The target was the phage tail assembly protein from an unclassified Richelia, possibly a single domain of it.

Target sequence: MITEFNFILPKGLVDVEGKIHQQGVMRLTTAKDELYVYSYHDIPPNPAYKVFTMLSRVIVRLGELTILTPELLENLFIHDLAYLREFYNRINQQGSTDIPVQCPQCGTNFKQELVLSGES

Starting nanobody, numbered sequentially like the target: EVKLVESGGGLVQPGGSLRLSCAASGSSSIFQLVGWYRQTPGKQRDLVADITLGGSTFYGDSVKGRFTISRDNTKNTVYLQMNSLKPEDTAVYYCYGRLIYGGDYWGQGTQVTVSS

Co-folded model of the target and the binder:
Amino acid sequence: MITEFNFILPKGLVDVEGKIHQQGVMRLTTAKDELYVYSYHDIPPNPAYKVFTMLSRVIVRLGELTILTPELLENLFIHDLAYLREFYNRINQQGSTDIPVQCPQCGTNFKQELVLSGES
Amino acid sequence: EVKLVESGGGLVQPGGSLRLSCAASGSSSIFQLVGWYRQTPGKQRDLVADITLGGSTFYGDSVKGRFTISRDNTKNTVYLQMNSLKPEDTAVYYCYGRLIYGGDYWGQGTQVTVSS
Repeated sequence: MITEFNFILPKGLVDVEGKIHQQGVMRLTTAKDELYVYSYHDIPPNPAYKVFTMLSRVIVRLGELTILTPELLENLFIHDLAYLREFYNRINQQGSTDIPVQCPQCGTNFKQELVLSGES
Repeated sequence: EVKLVESGGGLVQPGGSLRLSCAASGSSSIFQLVGWYRQTPGKQRDLVADITLGGSTFYGDSVKGRFTISRDNTKNTVYLQMNSLKPEDTAVYYCYGRLIYGGDYWGQGTQVTVSS
């Protein structure tokens, strides 16, 4: 079963030393991740910031970086952030066929979009 | 409390081999990434190799082809097979792990010395 997916950032994350980190691995998101991100409280609260919090949890490797925080990911170029959001959506749709997270009703398959618009 | 304990370091002749082990204790927590860094005096720690829970591996350029990383997820143990050792591989080797739902952890390090 494939639960991890390799990616290459179009531009790359530039760290404080000027090194560029492009190659990484993202894992499938679990319900525990969603619960954590939903309950996470930014200071001040910022619903848009939740995407960084989630990415910092599910990105397993990005280049040679050892600590991936939401604050570090703020340095992503916009193209790379858009890439990662699309990558995130695709792997969680395609890689989740073996995960019994399907609601008996088909409407709950759009939780990712609801999370972006309202966070449940 | 999670602890990472390295073993297998020591003195070896150039061209020789060593196998490092790193065992996690104190929890059944799952490491989504485990690996090895090394450090020589006065320098920053360099990534030697790492391996994800899914088996994706990365090797630093200087060790690629000579070192092999593997993990036993049931024992929470990571191994580094080091072949064709060179004097430049002399360093303290640190085990590193990132928990799937938690923080990052470092071992205390084990000395590897390659000298004739």

All structures and binding effects described here were computed rather than measured.

## Candidate 1: Y96W

With Y96W, the nanobody was predicted to bind more weakly than the starting design. In CDR3, Y96 had packed against the target's loop residue T66 and hydrogen-bonded to its backbone. Tryptophan kept only the packing, and its larger ring may have fitted this site less well.

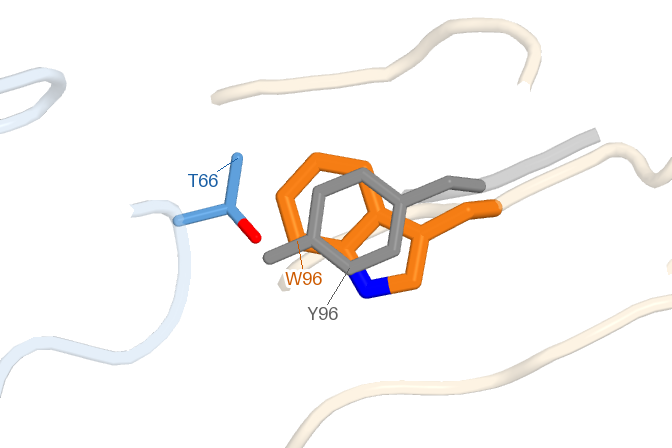
Y96W beside target T66, with the old side chain in gray, the new one in orange and target residues in blue. In every panel, a dashed line is a polar contact in that particular model; the text follows the consensus of the predictions, so the two can differ.

## Candidate 2: F58W/Y101F

Introduced into the starting design, F58W/Y101F was a setback for predicted binding. F58 in CDR2 had grazed target R61 and E64, while Y101 in CDR3 had hydrogen-bonded to target T30 and packed against K32. No reliable pose emerged, so added bulk at 58 and the missing hydroxyl at 101 both remained possible causes.

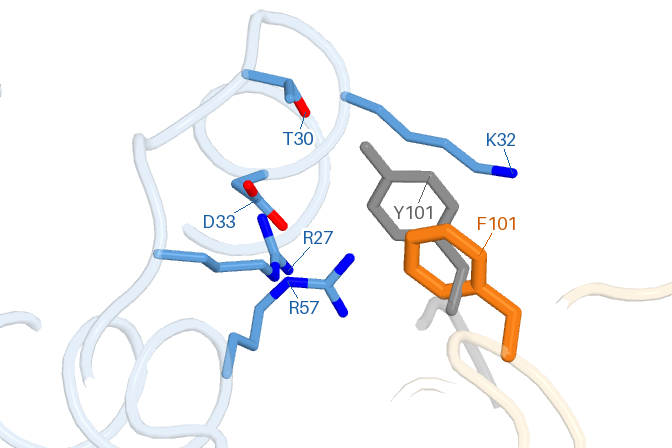
Y101F with target R27, T30 and K32.

## Candidate 3: I100L

Our model suggested that I100L greatly enhanced recognition of the target, and this candidate became the current lead. Both isomers packed against target R27 from CDR3, but the binder's F58 now also packed on R61, and its D104 on I67. Moving the side-chain branch away from the backbone may have let the loop settle more favorably.

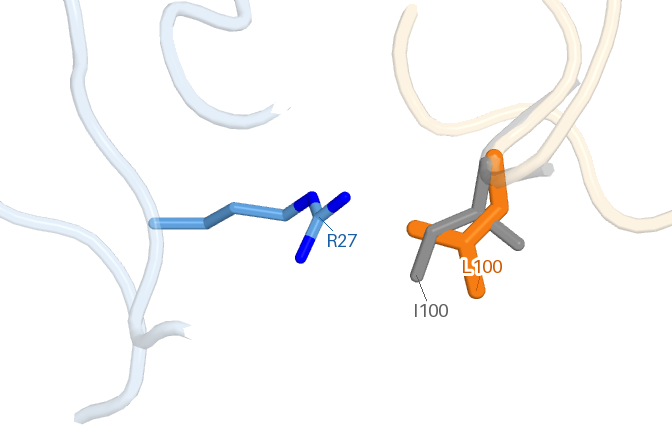
I100L with target R27.

## Candidate 4: R98K/Y101E

If tested, R98K/Y101E would be expected to fall far behind the current lead. In CDR3, position 98 exchanged packing on target L68 for hydrogen bonds to the target backbone at S56 and I59. E101 gained a salt bridge to K32 and a backbone hydrogen bond to R57, but lost the bond to T30. Hydrogen bonds from framework Y37 to the target's E64 backbone and from Q44 to target E17 also disappeared. The new polar contacts apparently did not compensate.

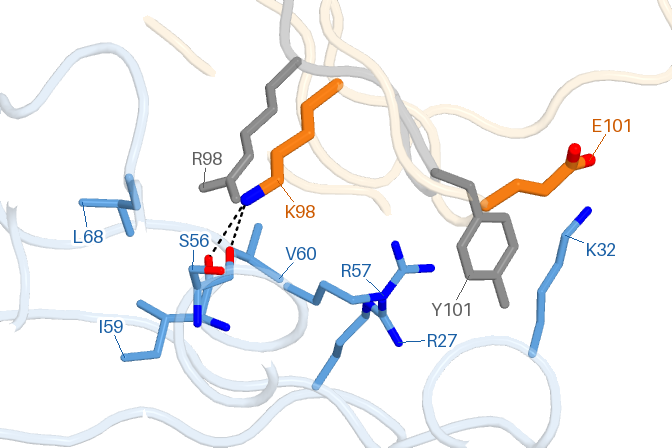
R98K/Y101E with target K32, S56, R57, I59 and L68.

## Candidate 5: D50S

The D50S variant was computed to bind more weakly than the current lead. D50 in CDR2 had formed a salt bridge with target R61, which the short, neutral serine scarcely reached. The binder's S56 also lost its hydrogen bonds to R61, despite some new contacts around target T66. The aspartate therefore seemed to hold the arginine in place for its other partners.

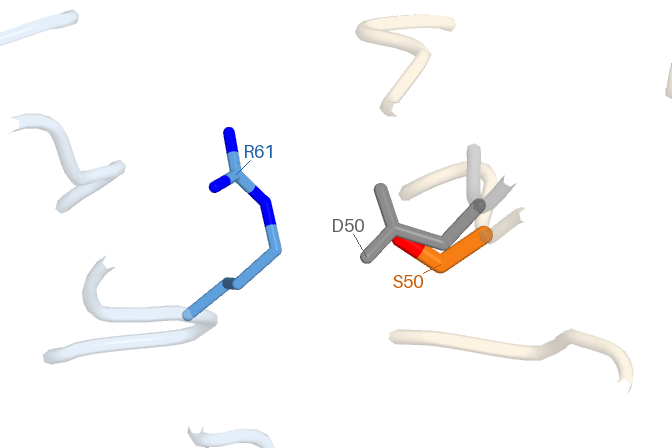
D50S with target R61.

## Candidate 6: S56L

In the current lead, S56L was a large setback for modelled binding. This CDR2 serine had hydrogen-bonded to target R61 through both side chain and backbone, whereas leucine packed on V25 instead. The binder's Y37, Y96 and R98 also lost contacts along target E64 to L68, although R98 gained a bond to the L68 backbone. A small polar residue appeared better suited to the edge of R61.

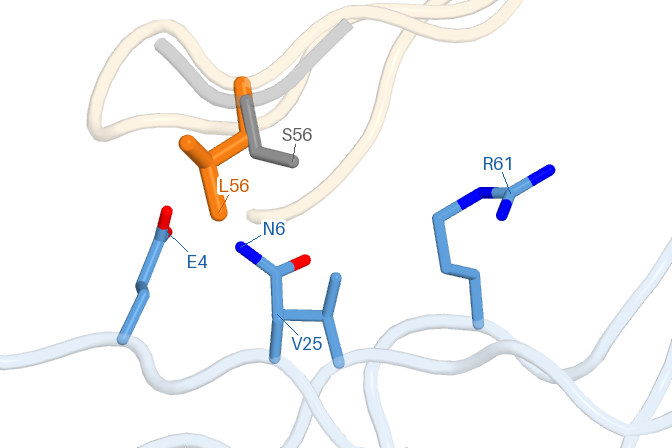
S56L with target V25 and R61.

## Candidate 7: F58M/Y96N

Our model indicated that F58M/Y96N severely hindered recognition. M58 preserved the packing on target R61 and E64 and added G63. N96, however, hardly reached T66, against which tyrosine had packed, and the binder's Y37 lost its bond to E64. The missing ring at 96 was a plausible cause, though the edits were not separated.

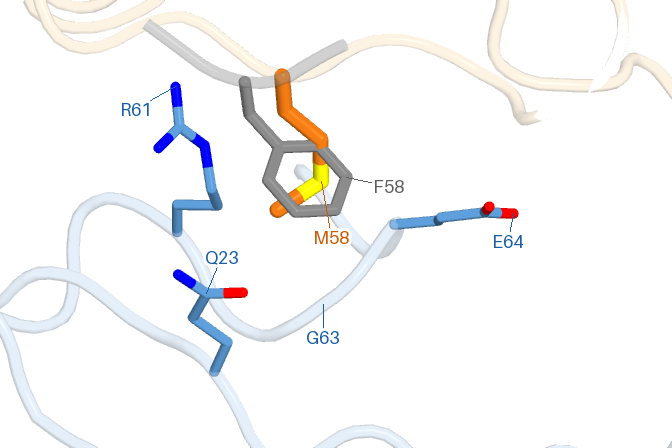
F58M with target R61, G63 and E64.

## Candidate 8: Y101L

In a test, Y101L would be expected to trail the current lead by a wide margin. No dependable pose was obtained. Leucine could offer neither the hydrogen bond to target T30 nor a flat ring against K32, suggesting that hydrophobicity alone was insufficient at this CDR3 position.

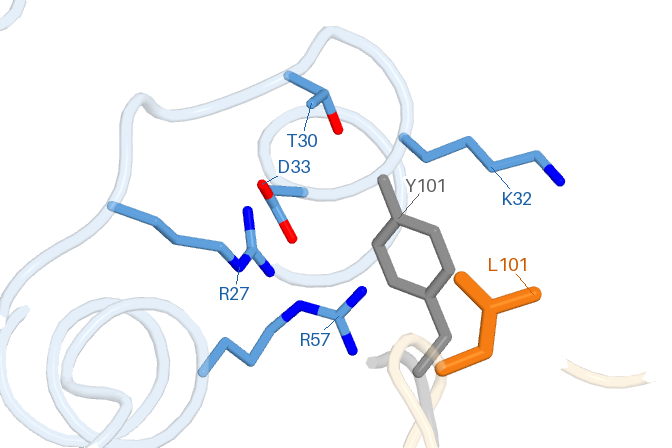
Y101L with target T30 and K32.

## Candidate 9: Q32R/L100S

Carrying Q32R/L100S, the nanobody was predicted to bind far more weakly than the current lead, and could not be placed reliably. Q32 in CDR1 had hydrogen-bonded to target R27 and packed on V60, while L100 had rested against R27. Arginine may have repelled R27, and serine probably left it less covered.

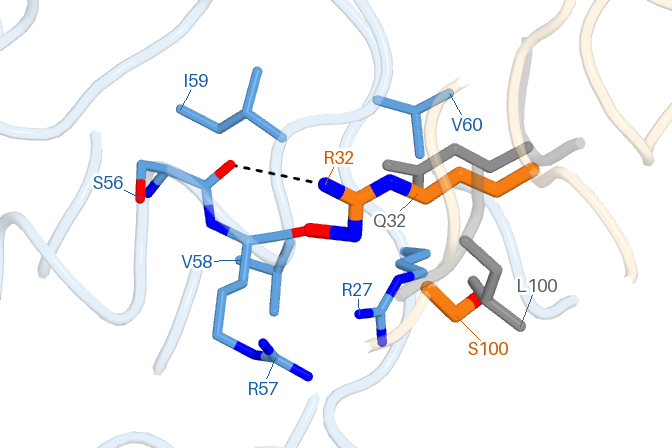
Q32R/L100S with target R27 and V60.

## Candidate 10: Y96L/Y101D

Adding Y96L/Y101D to the current lead set predicted binding back sharply. L96 made only glancing contact with target T66. Like glutamate before it, D101 gave up the T30 bond for a salt bridge to K32 and a backbone bond to R57. The binder's R98 gained a bond to the T66 backbone, but Y37, F58 and D104 all lost contacts. Charge pairing seemed a poor return for removing both aromatic rings.

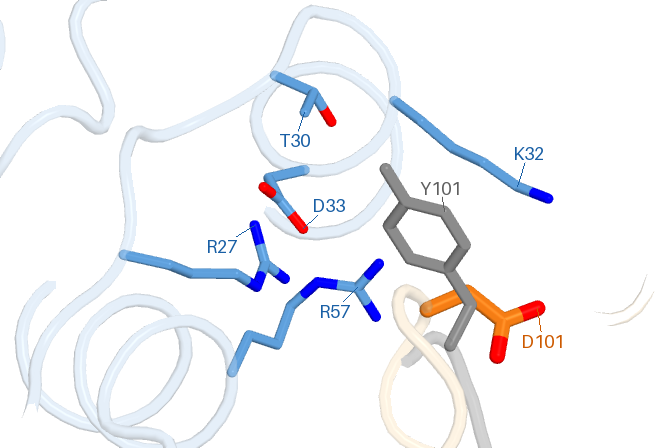
Y101D with target T30, K32 and R57.

## Candidate 11: T52K/G54R

According to our model, T52K/G54R strongly impaired recognition, leaving no trustworthy pose. In CDR2, T52 had hydrogen-bonded to target E4 and packed on V60, and the G54 backbone had also bonded to E4. Although positive charges might complement E4, these long side chains may have crowded the turn or been repelled by nearby target R61.

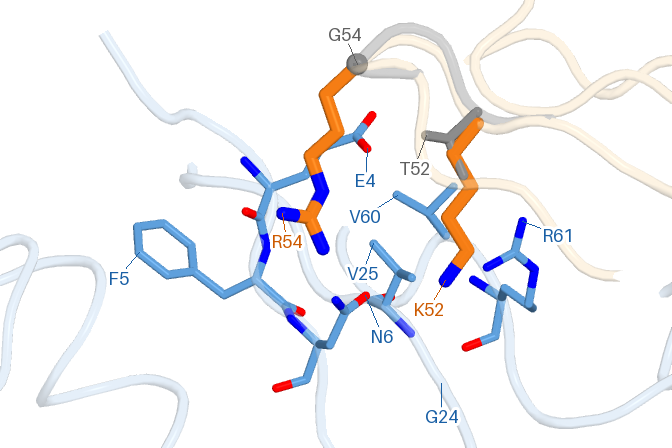
T52K/G54R laid onto the earlier design's pose, with target E4, V60 and R61.

## Candidate 12: D50E

If assayed, D50E would be expected to finish far behind the current lead. Glutamate retained the charge that had paired D50 with target R61, yet the binding pose became uncertain. Together with D50S, this suggested that the salt bridge depended on side-chain length as well as charge.

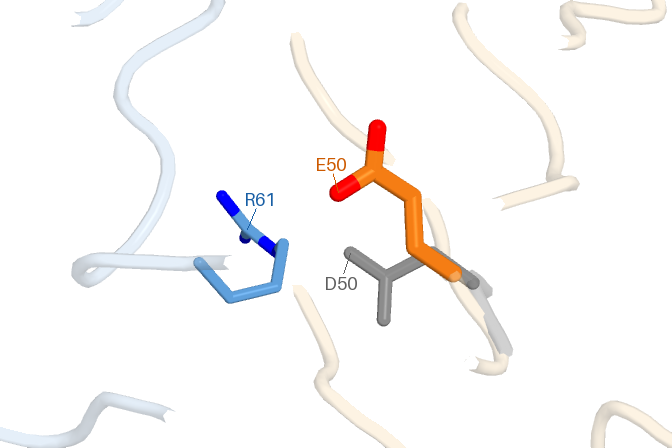
D50E with target R61.

## Candidate 13: I51M/L53A

The I51M/L53A variant was modelled as binding much more weakly than the current lead. In CDR2, position 51 only brushed target R61 before and after, while A53 gained a backbone hydrogen bond to E4. Farther away, the binder's Y37 lost its bond to E64 and R98 its packing on L68. The local contacts did not explain the decline.

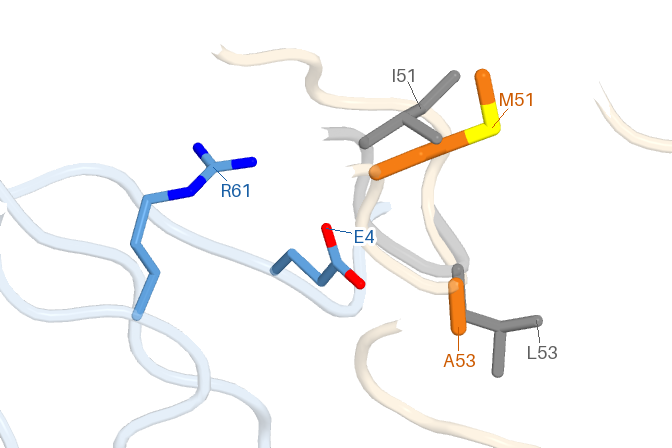
I51M/L53A with target E4 and R61.

## Candidate 14: Q32D/T52N

Introduced together, Q32D/T52N dealt a heavy blow to predicted binding, and no convincing pose remained. Aspartate may have been too short to reproduce the contacts of Q32 with target R27 and V60. Asparagine, in turn, lacked the threonine methyl group that probably helped T52 pack on V60. Either edit could have been responsible.

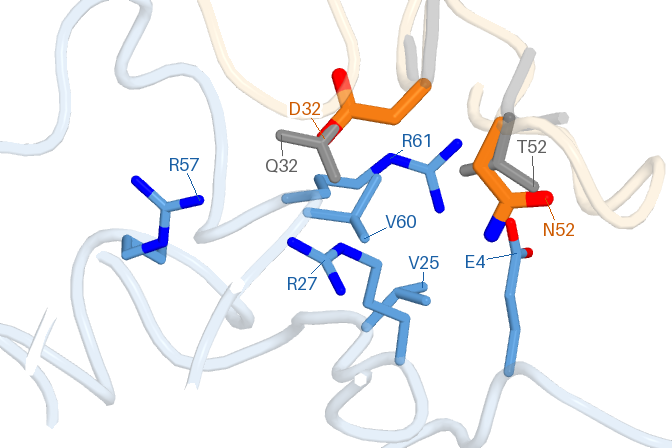
Q32D/T52N laid onto the earlier design's pose, with target E4, R27 and V60.

## Candidate 15: Q32W/I51M

Our model suggested that Q32W/I51M greatly weakened recognition, again without a reliable pose. Tryptophan may have been too bulky for the space Q32 had occupied by target R27 and V60. However, I51M had also appeared in candidate 13 and might itself have disturbed CDR2.

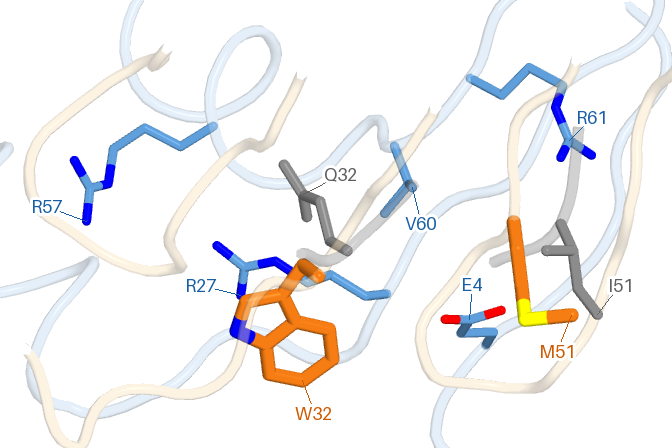
Q32W/I51M with target R27, V60 and R61.

## Candidate 16: F58M/D104Y

Were F58M/D104Y tested, it would be expected to come out ahead of the current lead, which it replaced, retaining I100L. M58 packed on target R61 and G63 rather than R61 and E64. In CDR3, D104 had packed only on I67, whereas Y104 spanned T66 and I67 and hydrogen-bonded to the L68 backbone, as the binder's R98 lost its packing on L68. Broader coverage of this loop plausibly helped, although neither edit was isolated. The result also pointed to Y96N as the likelier liability in candidate 7.

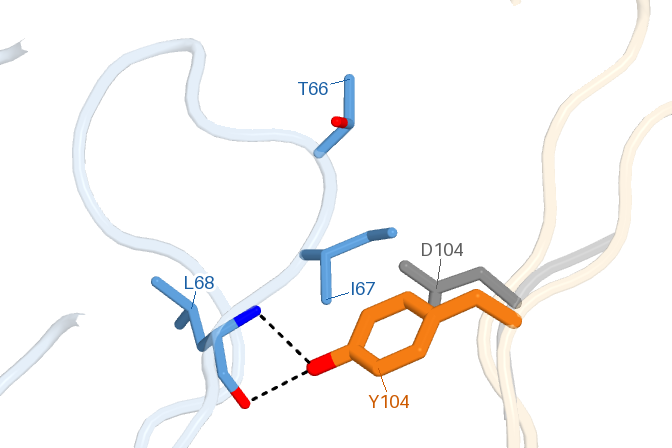
D104Y with target T66, I67 and L68.

## Candidate 17: Q32E/Y96F

With Q32E/Y96F, the nanobody was predicted to bind more strongly than the current lead, and both edits were kept. E32 turned the hydrogen bond with target R27 into a salt bridge while still packing on V60, which the binder's L33 now joined. Glutamate offered the reach of glutamine with a complementary charge. F96 kept the packing on T66 but gave up the backbone bond tyrosine had made in the preceding lead, implying that ring shape mattered more than the hydroxyl. The individual contributions remained unresolved.

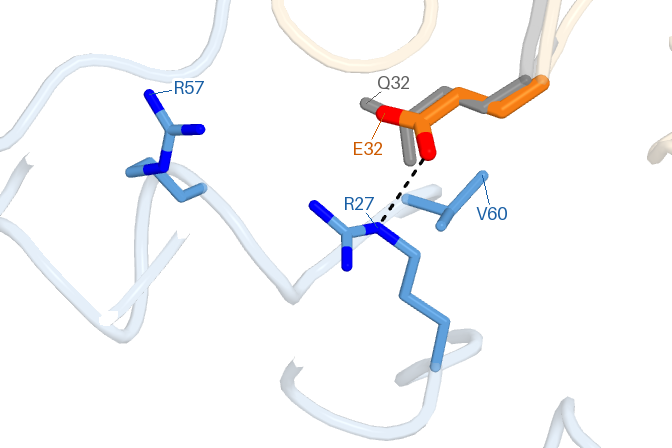
Q32E with target R27 and V60.

## The resulting design

The best design combined Q32E/F58M/Y96F/L100, the leucine coming from I100L, with D104Y. It was predicted to bind far more strongly than the starting nanobody, through a confidently modelled interface.

Final sequence: EVKLVESGGGLVQPGGSLRLSCAASGSSSIFELVGWYRQTPGKQRDLVADITLGGSTMYGDSVKGRFTISRDNTKNTVYLQMNSLKPEDTAVYYCFGRLLYGGYYWGQGTQVTVSS

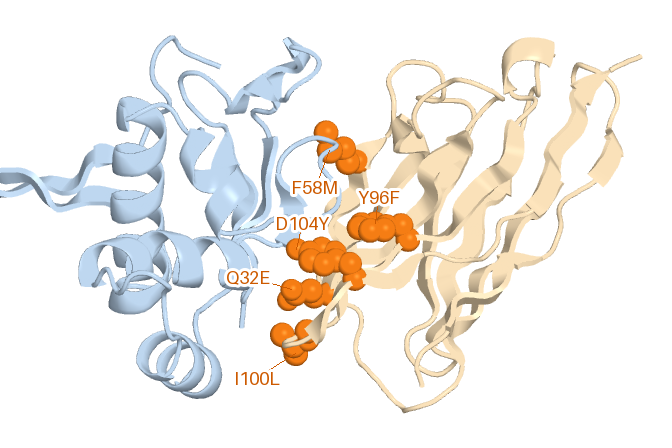
The final complex, with the target in pale blue, the binder in pale orange and side chains that differ from the start as orange spheres.

Overall, the predictions favored close complementarity to the target's strand arginines. R61 was best served by aspartate at binder position 50 and serine at 56, with methionine accommodated at 58. R27 suited glutamate at 32 and leucine at 100, the latter being the only gain traced to a single edit. Along the target's T66 to L68 loop, the favored designs had phenylalanine or tyrosine at 96 and tyrosine at 104. They also retained Y101 against target T30 and K32, the compact T52 and G54 beside E4, and R98 bonding to the target backbone.

The predictions disfavored shortening or lengthening D50, and placing leucine at 56 or 101 or tryptophan at 96. On less certain evidence from paired edits, they also argued against non-aromatic residues at 96, acidic residues at 101, long basic side chains at 52 and 54, methionine at 51, and basic, bulky or shortened residues at 32.